The target is a bacterial copper chaperone: MITLTIPNMTCGGCAKSVTKALLNVDAQAQIETDPTTRKVQVKSNIEESTLRTALSAAGYPADPA

The starting binder is a nanobody (VHH), numbered sequentially along its chain: QVQLVESGGGLVQAGGSLRLSCVVSGSISSNVVMGWYRQAPGKQRELVAAIYSGVPPAYVDSVKGRFTISKDNAKKTVYLQMNSLKPEDTADYFCNLLDLDSDDGFVWGQGTQVTVSS

Computed backbone of the complex, before any changes:
């Protein structure tokens, strides 16, 4: 389980886009978003660096660890 | 609906180059992320590169400096320029479309095989 902070994820619509971007990489991922805190919790077998790459490519770069 | 057709795969010697093309047909919004994924025998499909309007292209570490993703909006085509190819780049390469405005989200092409011989 990793936690990412995504400054651009400011609303429910943005949270849906973040979720779609992550599921595109790993359809088995378990994802919880909180646009109020701008945090996303992800459980996935995919490397964190690849998940971060997918988020950046969708316009939702995560803050550095 | 939206369809993706890849082309440009083939057999190439290590150190060589190939350019893959992905033509998008059908009606799509402007809010889409295009990407290339690859799947080697016995492995899971992995992200290679992705492109989205207004955002720098993104690459996984194993291809940075060797591969370039680009897009021609007039032709509705996404390219993957692959240089300095290595045998470990051997895989089926799949075009992917993520529509951020659609509930159906994901479209995949049928793939194009790239084989890099040593």

Nothing here is measured in a binding experiment; all structures and outcomes are computed predictions.

Q: Binder A58, in CDR2, rests against target A57. What does A58D do?

A: Predicted affinity is far lower, and the starting design remains the reference. The nanobody has no reliable placement on the target. One possible reason is that, in this setting, a charged group fits poorly where a methyl group sat.

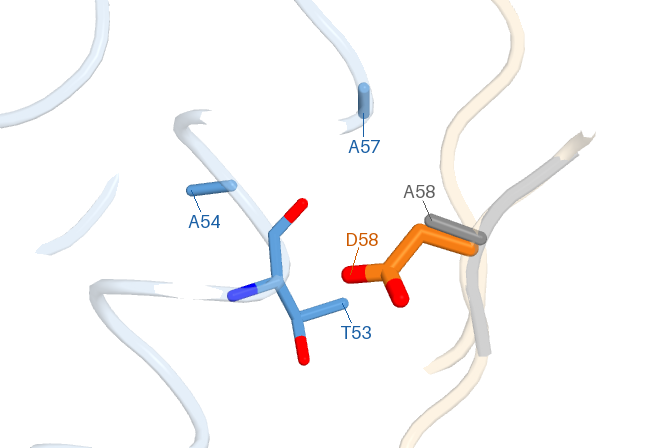
A58D is laid onto the starting pose, with the old side chain gray, the new one orange and target T53, A54 and A57 blue. Dashes in these pictures mark polar contacts in a single prediction; only those that persist from model to model count as bonds in the text.

Q: Binder A50 grazes target A57, while binder L100 contacts target S17 and hydrogen-bonds through its backbone to target K20. How do A50I and L100T fare together?

A: The design badly underperforms in silico and yields no trustworthy pose. Isoleucine may crowd the interface, or threonine may lack leucine's nonpolar reach, but the two effects cannot be separated.

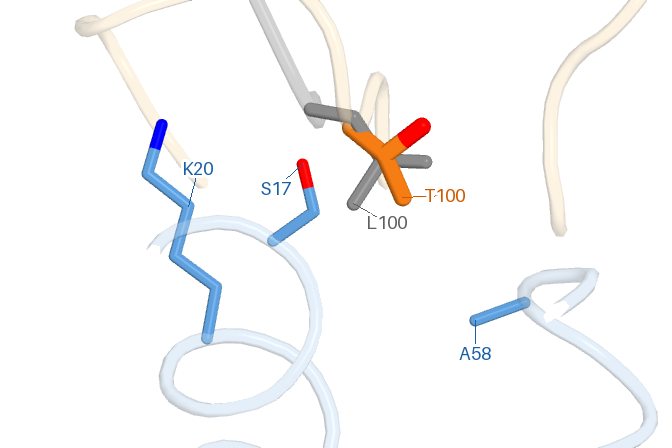
L100T is shown with target S17, K20 and A58.

Q: The backbone of binder S102, in CDR3, hydrogen-bonds to target K20. What follows from S102G?

A: Predicted affinity is about the same, and the reference stands. Glycine keeps the backbone bond, which suggests that the serine side chain adds little.

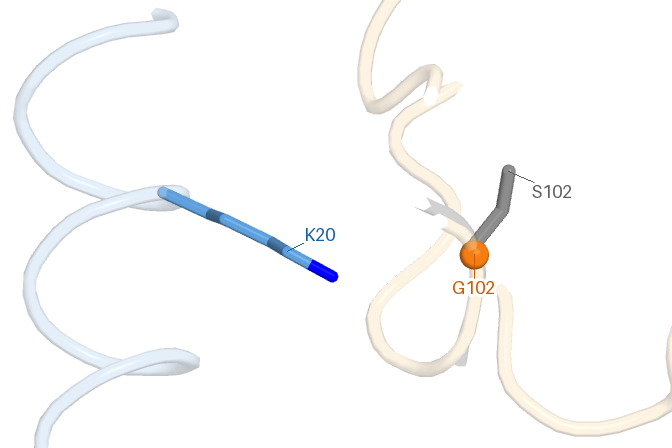
S102G is shown with target K20.

Q: What if A58L replaces the binder alanine that lies against target A57?

A: This is expected to hurt greatly, and the binding pose becomes uncertain. Leucine is uncharged, so size may be part of the difficulty it shares with aspartate in the starting design.

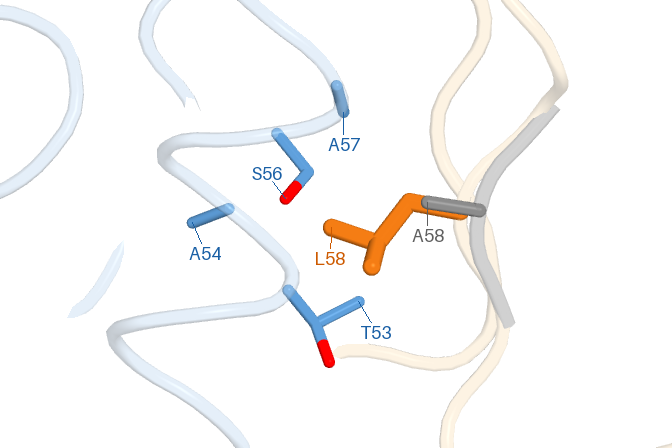
A58L is laid onto the starting pose beside target T53, A54, S56 and A57.

Q: Binder Y52 leans on target A58 and G59, and binder L100 meets target S17 and K20. What comes of Y52F with L100V?

A: Predicted affinity is lower, and neither change is kept. No dependable pose emerges. Loss of the tyrosine hydroxyl, the shorter side chain at position 100, or both could be responsible.

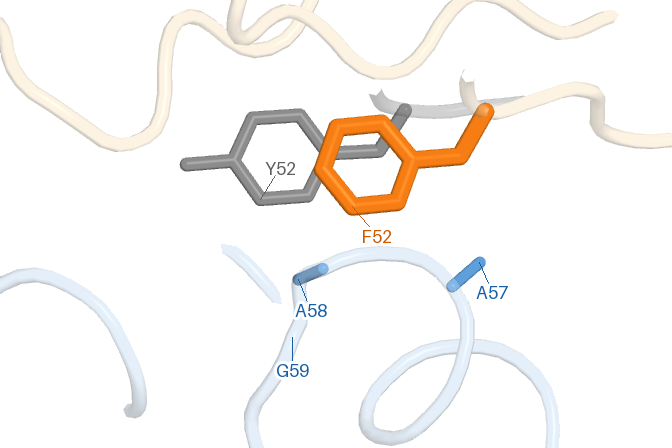
Y52F is shown with target A57, A58 and G59.

Q: Binder Y59 only brushes target T53. How does Y59S compare?

A: It runs level with the reference in silico and is not adopted. Serine still brushes target T53, though binder Y52 loses its contact with target G59. The ring at position 59 appears dispensable.

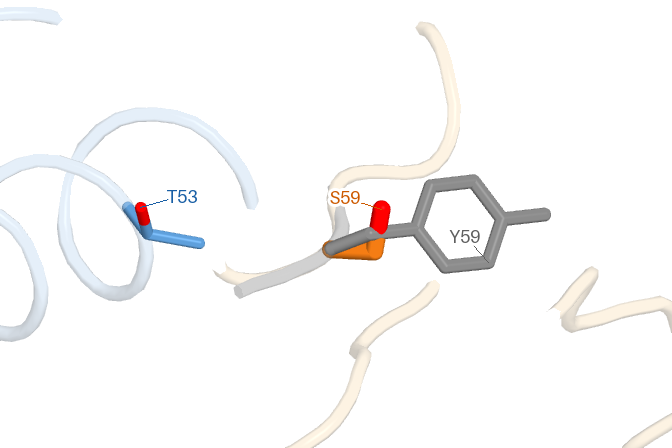
Y59S is shown with target T53.

Q: Y52N swaps the binder ring lying over target A58 and G59 for a small amide. What is the effect?

A: Predicted affinity is higher, and this design becomes the reference. N52 itself only skims target A57 and A58, but binder V55 now settles against target A57 and G59, and binder A58 reaches target T53. Removing the bulky ring probably lets the rest of CDR2 sit closer to these small target residues.

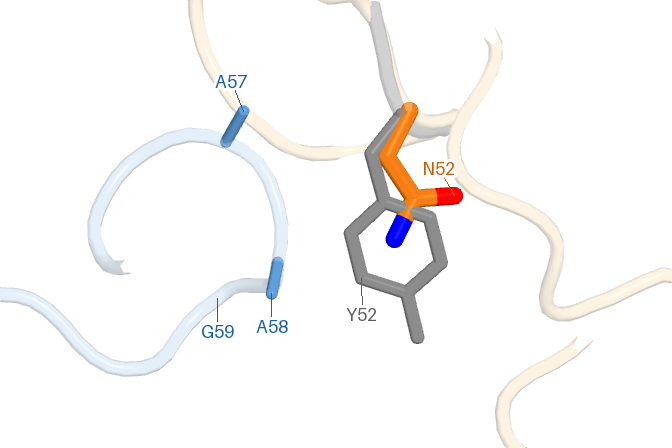
Y52N is shown with target A57, A58 and G59.

Q: Binder V33, in CDR1, now contacts target A57 and A58. What does V33L bring?

A: It is expected to make little difference, so valine stays. Leucine covers the same alanines. Binder L100 gains a backbone hydrogen bond to target S17 while binder L98 loses its packing against target A21 and N24, and these shifts may cancel.

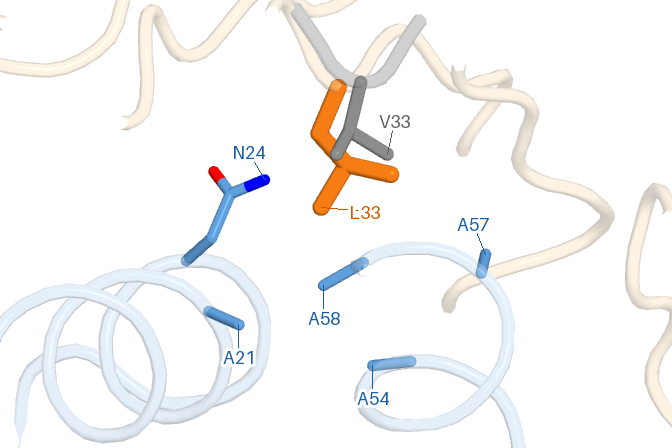
V33L is shown with target A21, N24, A54, A57 and A58.

Q: With N52 in place, binder A58 touches target T53 and A57. How does A58D do here?

A: It underperforms in silico by a wide margin. Aspartate keeps the T53 contact but not the one to A57, and binder V55 comes away from target G59. The carboxylate gains no hydrogen bond, so it may be shedding water without compensation.

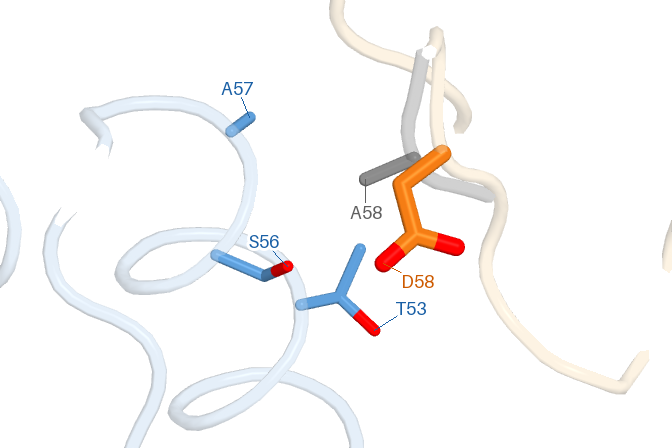
A58D is shown with target T53, S56 and A57.

Q: Binder S30, in CDR1, has no lasting contact with the target. What about S30N?

A: Predicted affinity is essentially unchanged, as is the reference. Asparagine finds no regular partner either, presumably because the position lies outside the interface.

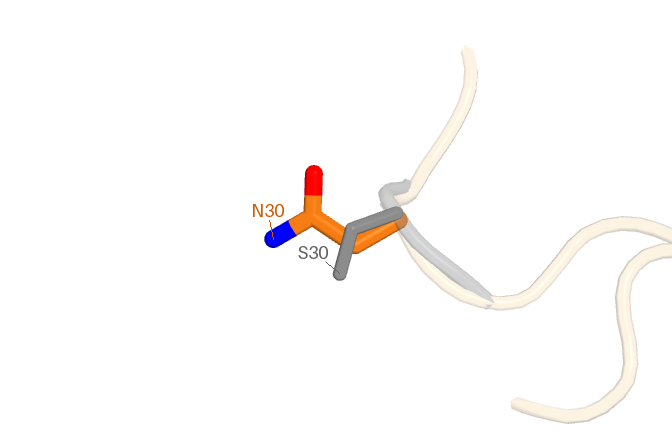
S30N is shown with no target residue near enough to draw.

Q: Binder P56 makes no consistent target contact, while binder A58 sits against target T53 and A57. What happens with P56R plus A58D?

A: The pair is expected to hurt. R56 just reaches target S56. D58 hydrogen-bonds to target S56 and to the backbone of target A57, and also packs against that alanine. However, binder V55 loses its hold on target A57 and G59, which may outweigh the new polar contacts.

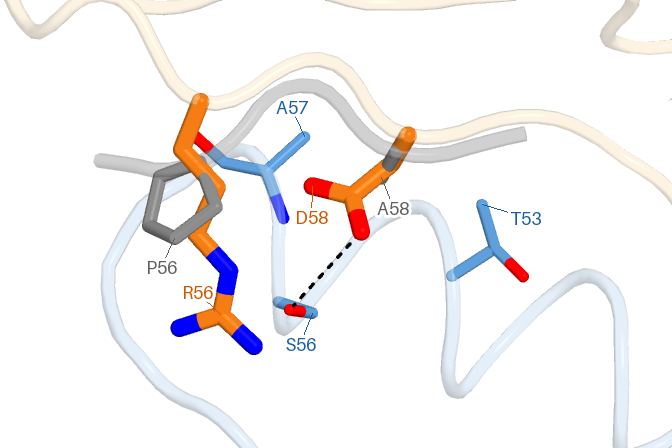
A58D and P56R are shown with target T53, S56 and A57.

Q: S102L puts a larger, nonpolar side chain where the binder backbone bonds to target K20. What results?

A: The design roughly ties with the reference in silico, and serine is retained. The bond survives, as it does with glycine, again suggesting that the main chain does the work here.

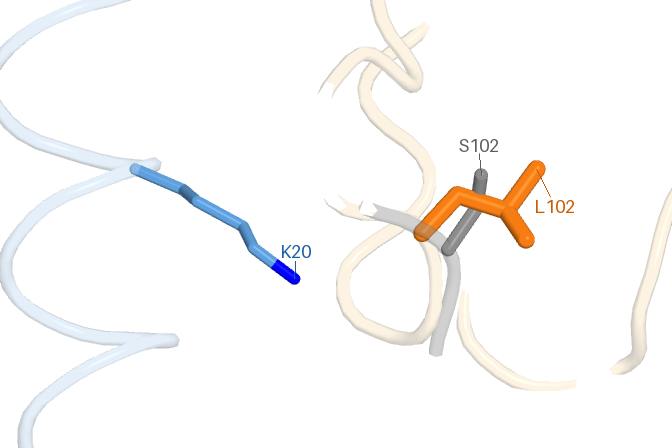
S102L is shown with target K20.

Q: Binder F106, in CDR3, lies against target L23 and N24. What does F106P do?

A: Predicted affinity is far higher, making this the new reference. Proline hardly touches target N24, but the backbones of binder D99 and D104 now hydrogen-bond to target K20. Binder L100 gives up its own bond to that lysine, and binder L98 leaves target A21. Proline restricts the backbone and may favor a loop shape that gathers carbonyl oxygens around the lysine's positive charge.

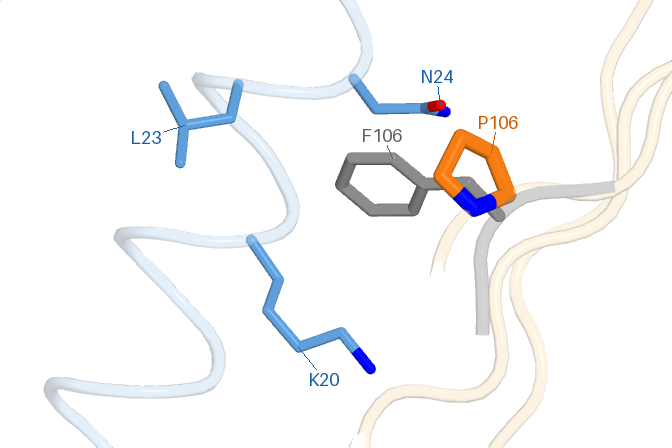
F106P is shown with target K20, L23 and N24.

Q: Binder Y59 lightly touches target T53, and the backbone of binder D99 bonds to target K20. How does Y59N with D99Q perform?

A: It underperforms the reference in silico. Both positions keep their contacts, yet binder V33 loses target A57, and binder A58 loses target T53 and A57. That looser packing may explain the result, though it cannot be assigned to either change alone.

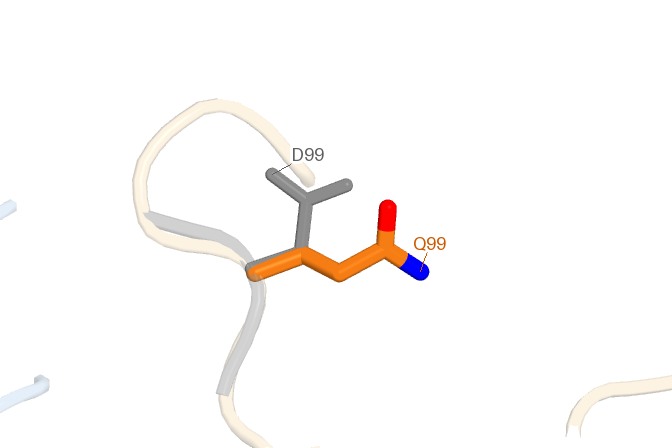
D99Q is shown with no target residue close enough to include.

Q: What if Y59L alone replaces the binder tyrosine that skims target T53?

A: This is expected to be about neutral and is not carried forward. Leucine touches T53 just as lightly. Binder Y37 gains a hydrogen bond to the backbone of target N24, without evident benefit. As with serine, the ring does not seem to be missed.

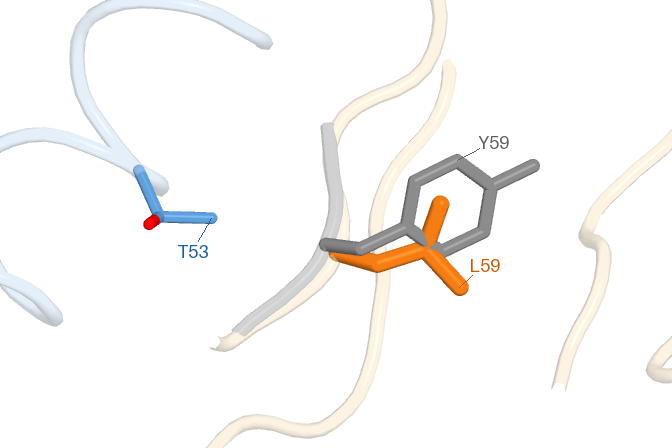
Y59L is shown with target T53.

Q: Binder A58 contacts target T53 and A57, and binder S102 offers its backbone to target K20. What do A58T and S102W do together?

A: Predicted affinity is much lower. T58 packs against target S56 and A57, leaving T53. W102 keeps its backbone bond to target K20, but binder D104 loses its own. Branched threonine could shift CDR2, or tryptophan could disturb CDR3; this design isolates neither.

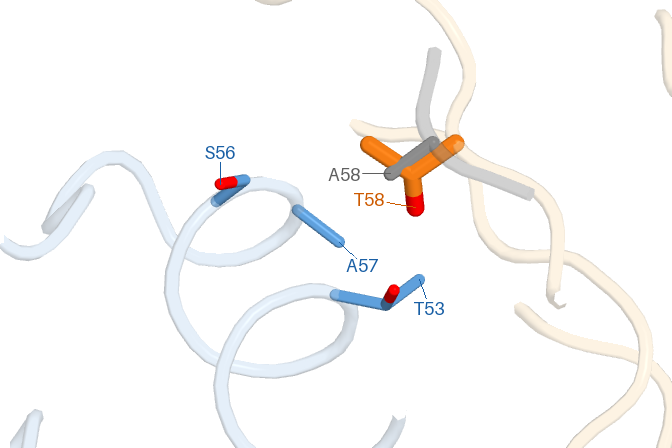
A58T is shown with target T53, S56 and A57.

Q: Binder V33 meets target A57 and A58, and binder A58 meets target T53 and A57. What comes of combining V33L and A58D?

A: The design outperforms the reference in silico and takes its place. L33 keeps both alanine contacts, while D58 packs against target T53 and S56 and hydrogen-bonds to S56. Binder N52 gains a bond to the backbone of target A58. Before F106P, V33L alone is neutral and A58D alone strongly unfavorable, so L33, P106 or both may seat the nanobody where aspartate finds a partner without displacing binder V55.

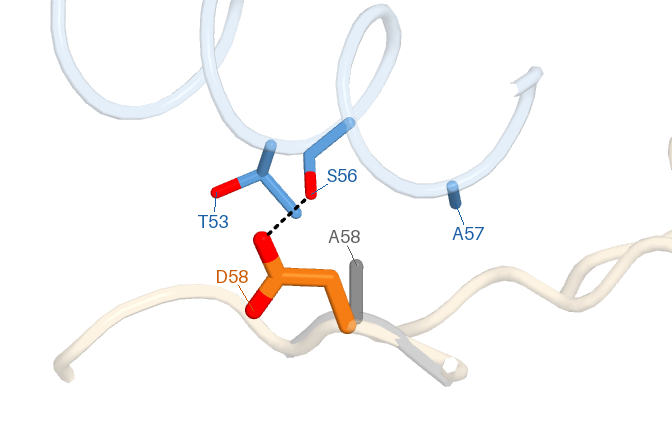
A58D is shown with target T53, S56 and A57.

Q: Binder N52 bonds to the backbone of target A58, and binder V55 covers target A57 and G59. What is the effect of N52Y with V55S?

A: These changes are expected to hurt severely, and the reference holds. Tyrosine returns to target A58 and G59 without the hydrogen bond, and serine only grazes target S56, A57 and G59. Binder D58 shifts its packing from target S56 to A57, while binder Y59 and L100 lose backbone bonds to target T53 and S17, respectively. The ring may push CDR2 outward while serine removes nonpolar contact, though their shares are unknown.

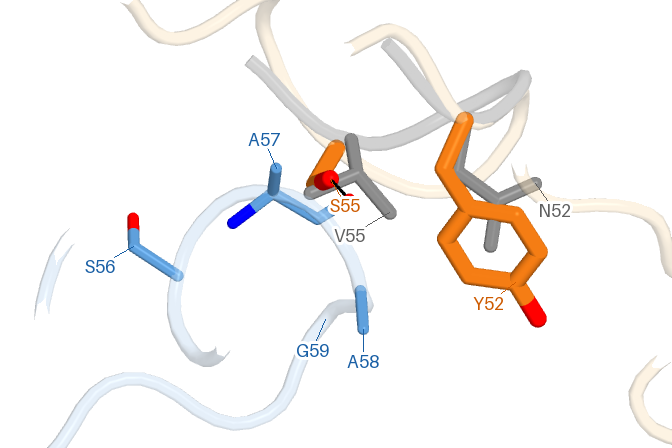
V55S and N52Y are shown with target S56, A57, A58 and G59.

The best design overall, with far higher predicted affinity than the start and a confidently modelled interface, carries V33L, Y52N, A58D and F106P: QVQLVESGGGLVQAGGSLRLSCVVSGSISSNVLMGWYRQAPGKQRELVAAINSGVPPDYVDSVKGRFTISKDNAKKTVYLQMNSLKPEDTADYFCNLLDLDSDDGPVWGQGTQVTVSS

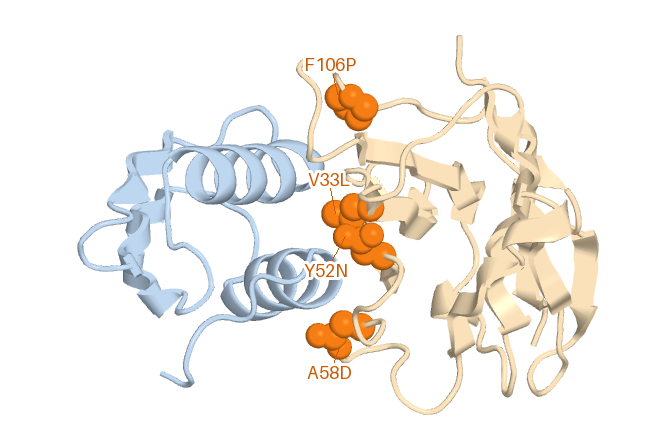
The final complex shows the target in pale blue and the binder in pale orange, with side chains that differ from the start as orange spheres.

The predictions favor a binder that covers the target's small helical residues with aliphatic side chains: L33 on target A57 and A58, L47 on target T50, T53 and A54, and V55 on target A57 and G59. At binder position 52 they prefer a small amide, able to bond to the target backbone, over an aromatic ring. Aspartate at binder position 58 can pair with target S56, but it is favored only in the design that also has L33 and P106.

Around target K20, the predictions favor a CDR3 that offers its backbone at positions 99, 102 and 104, with proline at 106 apparently setting the shape. Binder L98 adds packing against target K20 and N24, and binder L100 against target S17 and A58. The polar side chains of binder Y37 and N96 hydrogen-bond to target N24.

Binder positions 30, 59 and 102 tolerate the single changes tried. The predictions argue against changing binder position 58 without regard to its surroundings, and against combinations that shorten L100 or pull V33 and V55 away from the target's alanine-rich patch.